Researcher: The binder covers a stretch of beta sheet and an adjoining loop on a thioesterase domain-containing protein.

The target sequence is: MTDTTAAPAFDTAFLDDALANVFADWVKLLELRVIAASPGEVVLGLPVTPRHVHAGGVMCGQTLMAAADTAMVLAVMTRLGAFRPMTTVQLQTTFLRPVPGNAGEARVTATVLRLGRTMAFGDIRITTGDGVLAAHATTSYALL

The starting design, a 94-residue minibinder, is: SSEPAEIIAAGGLSAEEALQLAVRALVRNGRSPSSLREIGRAVVRAGLLADSMTYAERFFAENPDYADSPEAIALDELMDAVFDEYVEDQRRRQ

Modelled complex:
Amino acid sequence: MTDTTAAPAFDTAFLDDALANVFADWVKLLELRVIAASPGEVVLGLPVTPRHVHAGGVMCGQTLMAAADTAMVLAVMTRLGAFRPMTTVQLQTTFLRPVPGNAGEARVTATVLRLGRTMAFGDIRITTGDGVLAAHATTSYALL
Amino acid sequence: SSEPAEIIAAGGLSAEEALQLAVRALVRNGRSPSSLREIGRAVVRAGLLADSMTYAERFFAENPDYADSPEAIALDELMDAVFDEYVEDQRRRQ
């Protein structure tokens, strides 16, 4: 097993590959793009497109939760250096402000708070382009 | 069996109370595999799995600068044991 403290310089190629190949096909409808990554943290762009906007004119909470959950997988991968099967045990999301249908692109920042032998804990924040915190999630994952 | 496991198994504690008690004991007395397993089992049997996950999530979110503290290390190892015992408990229940 390689030492994660000496991981290669963070390019986003393996995260882009994961978004294309590892998640269920419907996850591709989120159209997530990797903006930045470092050990234990990813920043993703989440486009606000009509398929994610409900009749009230704002992004639906399901999309925000799905983006948070996907971002956590990628954040854990930046610590592991590779994909490893994992499963969400708990995801708790607080919706603080609406993401308007015309917001353009939201930013999803996932941070690994703790990575144990079996359990990983994460913090995910979703901000609109003006820097306003729209949603905050915490999560527990099990590594398989 | 360890004293925290007996107290937790007796019931009546919140997950926060149970995990704080357990972490203090693990820091004071050491984090042996048998202690972690006994305490993890007690947490599961007391029905505290979900609330203990919520407590751990909050603890790590609120204390990012204490990742190497004895308390954070103990809680991390305890949550591994809690989940391991939960999986074992589910296998017995089918």
């Amino acid at each position: 097993m390689t030492d994660t403290t000496a991981a290669p310089a963070f390019d986003t190629a393996f995260l882009d590959d994961a978004l294309a190949n590892v998640f269920a096909d419907w996850v591709k409808l989120l159209e997530l793009r990797v903006i930045a990554a470092s050990p234990g943290e990813v920043v993703l762009g989440l486009p606000v497109t009509p398929r994610h906007v409900h009749a009230g004119g704002v992004m639906c909470g399901q999309t925000l939760m799905a983006a948070a959950d996907t971002a956590m997988v990628l954040a854990v991968m930046t610590r592991l250096g590779a994909f490893r099967p994992m499963t969400t045990v708990q995801l708790q999301t607080t919706f603080l402000r609406p993401v308007p249908g015309n917001a353009g692109e939201a930013r999803v920042t996932a941070t690994v708070l703790r990575l144990g032998r079996t359990m990983a804990f994460g913090d995910i924040r979703i901000t609109t382009g003006d820097g306003v915190l729209a949603a905050h999630a915490t999560t527990s994952y099990a590594l398989l | 069996s360890s004293e925290p496991a007996e107290i937790i198994a007796a019931g009546g504690l919140s997950a926060e109370e149970a995990l704080q008690l357990a972490v203090r004991a693990l820091v004071r007395n050491g984090r042996s595999p048998s202690s972690l397993r006994e305490i993890g089992r007690a947490v599961v049997r007391a029905g505290l799995l979900a609330d203990s996950m919520t407590y751990a999530e909050r603890f790590f979110a609120e204390n990012p600068d204490y990742a190497d503290s004895p308390e954070a290390i103990a809680l991390d190892e305890l949550m591994d044991a809690v989940f391991d015992e939960y999986v074992e408990d589910q296998r017995r229940r089918q």

How do the two meet?

Modeller: Binder helices 4 and 5 lie across the sheet. There the target offers nonpolar Val89, Leu113, Met119 and Phe121 beside polar Gln90, Gln92, Thr138 and Ser140, with Arg114 on a strand and Arg117 in the loop. All structures and binding outcomes here come from computation, not experiment. Each variant is compared with the reference, the best design so far.

Researcher: In helix 5, binder Phe83 rests against target Val89, Thr118, Met119 and Ala142. What does F83N do?

Modeller: It ranks about the same, so the start remains the reference. Asn83 keeps only the Met119 contact, while binder Asp80 trades packing against target Thr118 for a hydrogen bond to it. That bond may offset the loss of the ring.

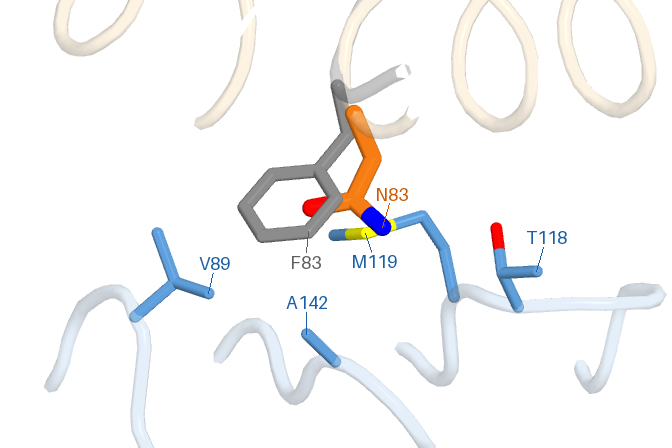
F83N, with the old side chain gray, the new one orange, and target Val89, Thr118, Met119 and Ala142 blue. These views use one predicted model apiece and draw its polar contacts as dashes; a bond that most other predictions lack is treated as absent in the text.

Researcher: Binder Asp80, also in helix 5, hydrogen-bonds to the backbone of target Arg117, Thr118 and Met119. How does D80L fare?

Modeller: It ranks far worse, and the binder has no reliable placement. A carboxylate can accept hydrogen bonds from backbone NH groups and leucine cannot, so the mutation probably removes an anchor.

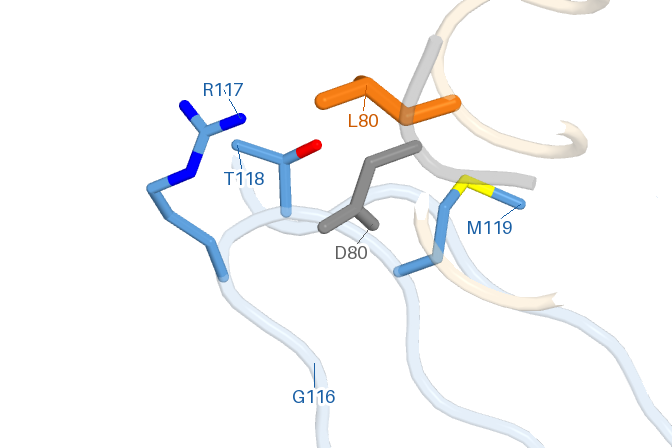
D80L beside target Gly116, Arg117, Thr118 and Met119.

Researcher: What about M53R in helix 4, where the methionine leans on target Met119?

Modeller: That variant ranks far worse. Its bound arrangement is too uncertain to read contacts from, but a long, charged side chain may be hard to accommodate at this partly nonpolar spot.

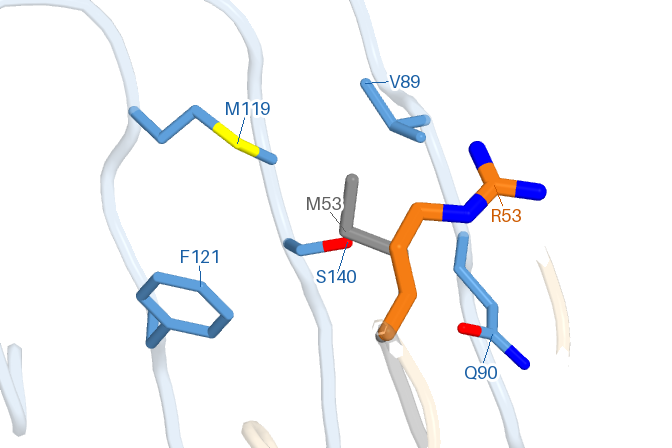
M53R with target Val89, Gln90, Met119, Phe121 and Ser140.

Researcher: Binder Asp84 in helix 5 forms a salt bridge with target Arg117. What happens with D84S?

Modeller: The ranking hardly moves, and the reference stays. The bridge is gone and the binder sits differently, with Ser84 just grazing target Met119 and Phe121. That shift makes it hard to judge the bridge's own worth.

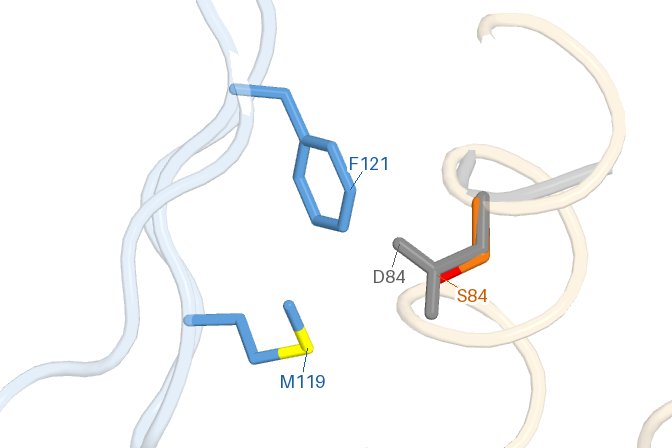
D84S near target Met119 and Phe121, with the old binder overlaid on the new pose.

Researcher: Binder Glu57 in helix 4 hydrogen-bonds to target Gln90, Gln92, Thr138 and Ser140. Ala50, in the same helix, brushes target Gln90, and Ala72 in helix 5 brushes target Arg114. What comes of A50G+E57R+A72G?

Modeller: Together they rank far worse, with no dependable model of the complex. Arginine may disrupt the glutamate's polar network, and glycines may loosen the helices, but the effects cannot be separated.

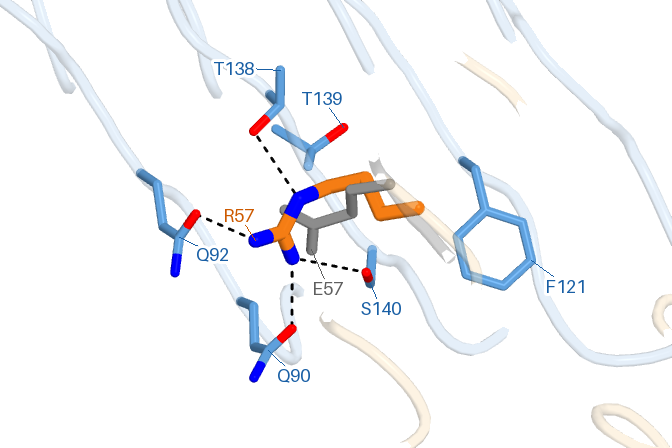
E57R among target Gln90, Gln92, Phe121, Thr138, Thr139 and Ser140.

Researcher: And M53V, at the binder methionine that touches target Met119?

Modeller: It ranks worse. Val53 contacts target Gln90 instead. Valine is shorter and branches close to the backbone, so it may fill the space less well and suit the helix less.

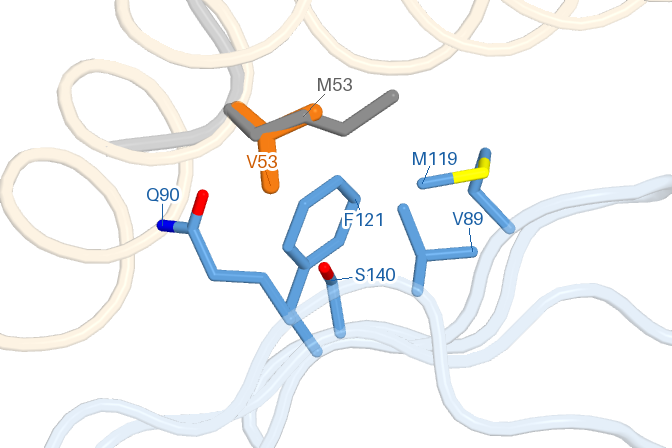
M53V with target Val89, Gln90, Met119, Phe121 and Ser140.

Researcher: Binder Ala72 only skims target Arg114. How does A72W compare?

Modeller: It ranks far worse, and no trustworthy placement emerges. The bulky indole may not fit, though there are no contacts to confirm that.

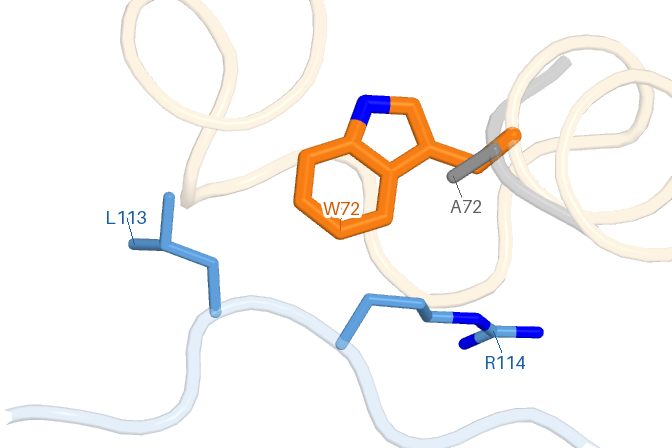
A72W near target Leu113 and Arg114.

Researcher: Binder Asp76 in helix 5 lies against target Arg114 and forms a salt bridge with it. What does D76L do?

Modeller: It ranks far better and becomes the reference. Leu76 still lies against Arg114 and also reaches target Gly116 and Phe121. Covering the aromatic ring and the arginine's nonpolar stem probably outweighs the salt bridge, whose charges can also be satisfied by water.

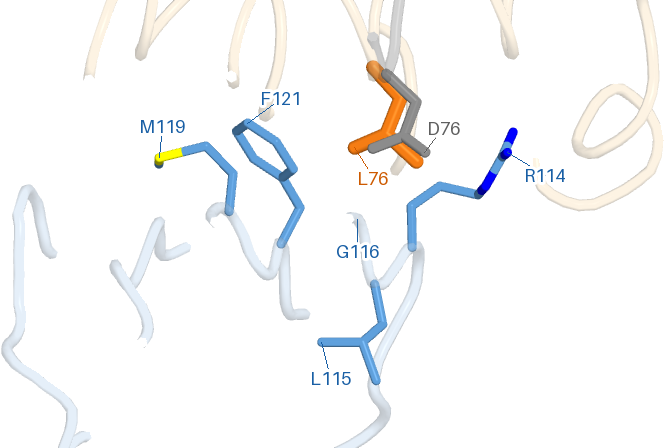
D76L with target Arg114, Leu115, Gly116, Met119 and Phe121.

Researcher: With Leu76 carried forward, what about F83L, replacing the ring against target Val89, Thr118, Met119 and Ala142?

Modeller: This one ranks far worse. Leu83 keeps Met119 and Ala142 but loses Val89 and Thr118, and binder Asp80 again swaps packing for a hydrogen bond at Thr118. Asparagine gives up more packing without penalty in the starting design, so the contacts alone do not explain this drop.

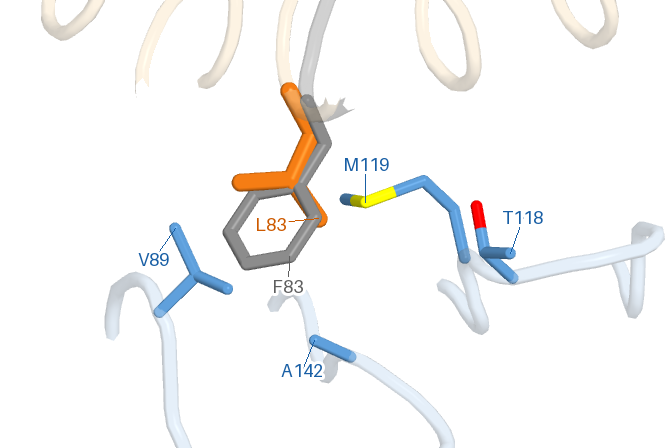
F83L with target Val89, Thr118, Met119 and Ala142.

Researcher: How does D84H fare, at the binder aspartate paired with target Arg117?

Modeller: It ranks worse. His84 makes no lasting contact with the target. Losing the salt bridge is a plausible cost, which the serine variant may make up for through its different placement.

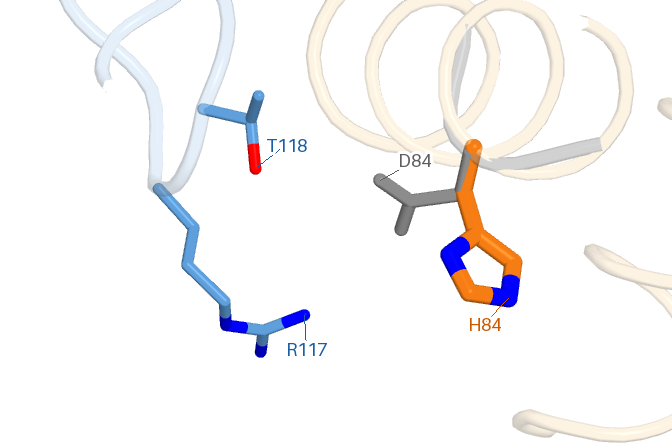
D84H beside target Arg117 and Thr118.

Researcher: Binder Ala61 in helix 4 scarcely reaches target Leu113, Asp123 and Thr138. What about A61L?

Modeller: It ranks better and joins Leu76 in the reference. Leu61 settles against Leu113 and Asp123, although binder Glu57 loses its packing against target Ser140. The larger side chain likely fills room that alanine leaves empty.

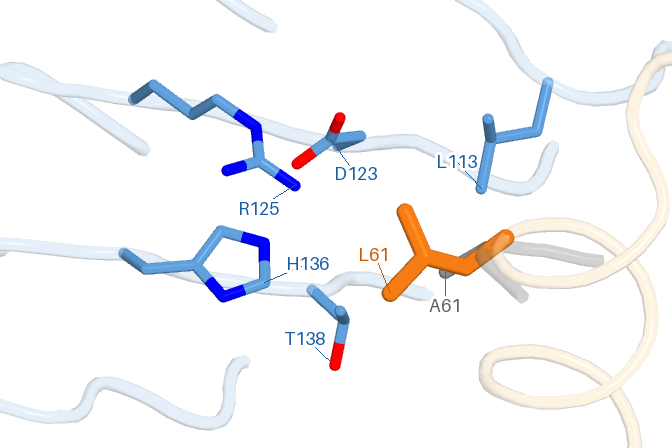
A61L with target Leu113, Asp123, Arg125, His136 and Thr138.

Researcher: Binder Met53 now touches target Met119 and Phe121, binder loop residue Tyr66 grazes target Arg114, and binder Phe83 covers target Val89, Thr118, Met119 and Ala142. What does M53L+Y66D+F83Y give?

Modeller: The combination ranks better, and all three mutations are carried forward. Leu53 lies against target Val89 and Gln90, the backbone of Asp66 hydrogen-bonds to Arg114, and Tyr83 keeps the phenylalanine's partners. The repacking or the new bond could help, but this variant isolates neither.

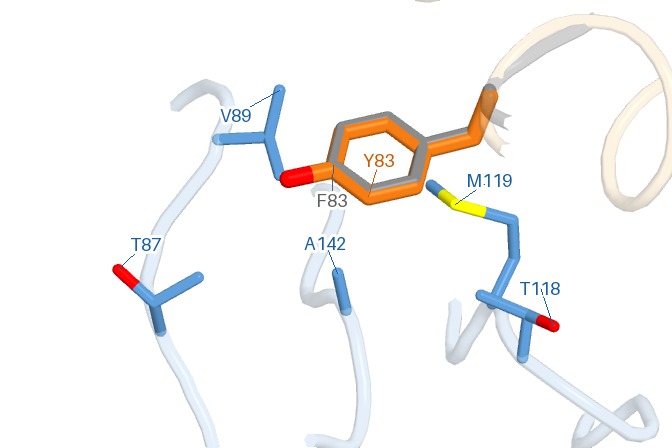
F83Y with target Thr87, Val89, Thr118, Met119 and Ala142.

Researcher: The binder's Val87, in helix 5, has no persistent contact with the target. Does V87Q matter?

Modeller: It ranks level with the reference and is not kept. Gln87 finds no regular partner either, which probably explains the tie.

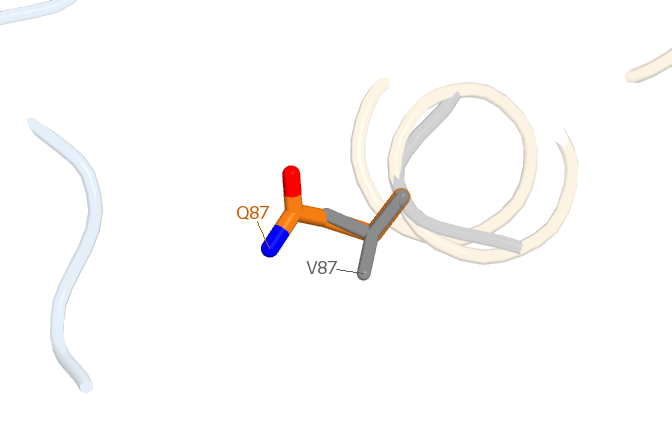
V87Q on the binder, with no target residue close enough to draw.

Researcher: And E38V in helix 3, where the glutamate also lacks a stable target contact?

Modeller: The ranking is essentially unchanged, so Glu38 stays. Valine does not engage the target either, so the interface presumably feels little of the change.

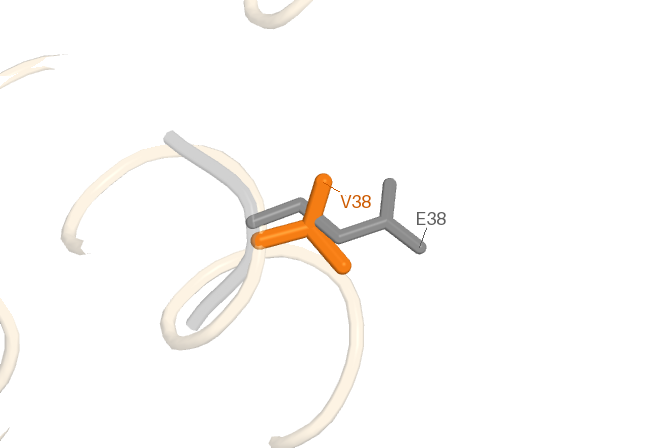
E38V on the binder, with no target residue near enough to show.

Researcher: Binder Pro64, in the loop after helix 4, lightly touches target Arg114. What happens with P64D?

Modeller: It ranks about the same, and proline is retained. Asp64 gains packing against target Leu113 and a salt bridge to Arg114, so the contacts do not account for the tie. The cost of stripping water from the charges, or a looser loop, might cancel the gain.

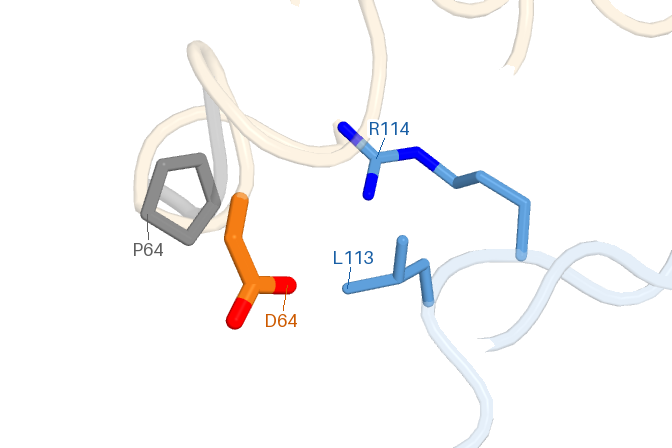
P64D beside target Leu113 and Arg114.

Researcher: Binder Phe60 in helix 4 sits against target Leu113, Arg114 and Phe121. How does F60E compare?

Modeller: It ranks worse. Glu60 touches the same residues, but binder Leu76 loses contact with target Leu115 and Phe121, and a backbone hydrogen bond to Arg114 passes from binder Asn63 to Ala67. A carboxylate probably suits this nonpolar patch poorly and unsettles the neighbouring packing.

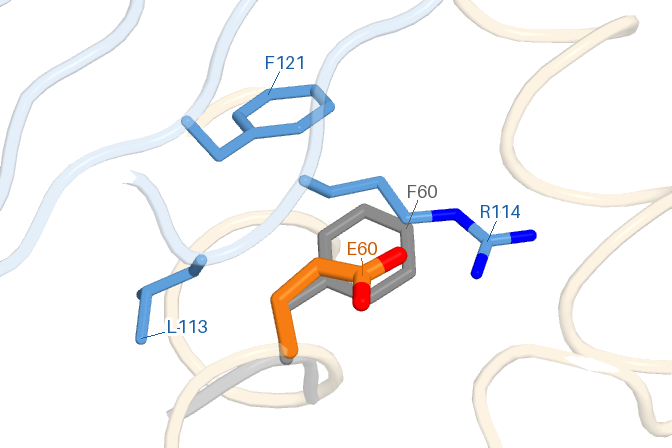
F60E with target Leu113, Arg114 and Phe121.

Researcher: Binder Tyr83 covers target Val89, Thr118, Met119 and Ala142. What does Y83F do?

Modeller: The two rank about equally, and tyrosine stays. Phe83 holds the same partners except Thr118. The hydroxyl therefore seems to add little, suggesting that the triple mutation owes its gain to M53L, Y66D or both.

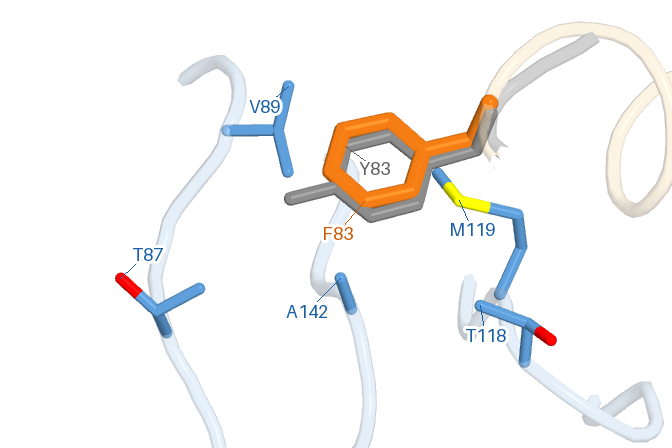
Y83F with target Thr87, Val89, Thr118, Met119 and Ala142.

Researcher: Which design is best overall?

Modeller: The one carrying M53L+A61L+Y66D+D76L+F83Y. It ranks far better than the start, and its interface is predicted with confidence.

Its sequence is: SSEPAEIIAAGGLSAEEALQLAVRALVRNGRSPSSLREIGRAVVRAGLLADSLTYAERFFLENPDDADSPEAIALLELMDAVYDEYVEDQRRRQ

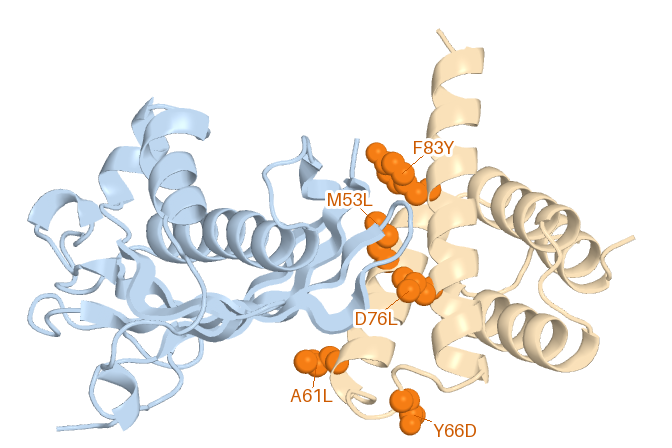
The whole final complex, with the target pale blue, the binder pale orange, and side chains that differ from the start as orange spheres.

Researcher: So what does this target want from a binder?

Modeller: The predictions favor nonpolar cover around target Leu113, Phe121 and the stem of Arg114, supplied by binder Phe60, Leu61 and Leu76. They also favor Asp80 against the backbone of the target loop and, less clearly, Asp84 opposite target Arg117. Binder Glu57 bonds to the sheet's polar residues and looks worth keeping, though it is never changed alone.

At binder position 53, methionine or leucine appears suitable, while arginine and valine rank worse. At 83, phenylalanine and tyrosine serve about equally; asparagine is tolerated in the starting design, but leucine is costly in the Leu76 background.

The predictions argue against acids at binder positions 60 and 76, tryptophan at 72, leucine at 80 and histidine at 84. A nearby arginine is not reason enough to add a negative charge: around target Arg114, modelled binding gains more from nonpolar packing than from a salt bridge.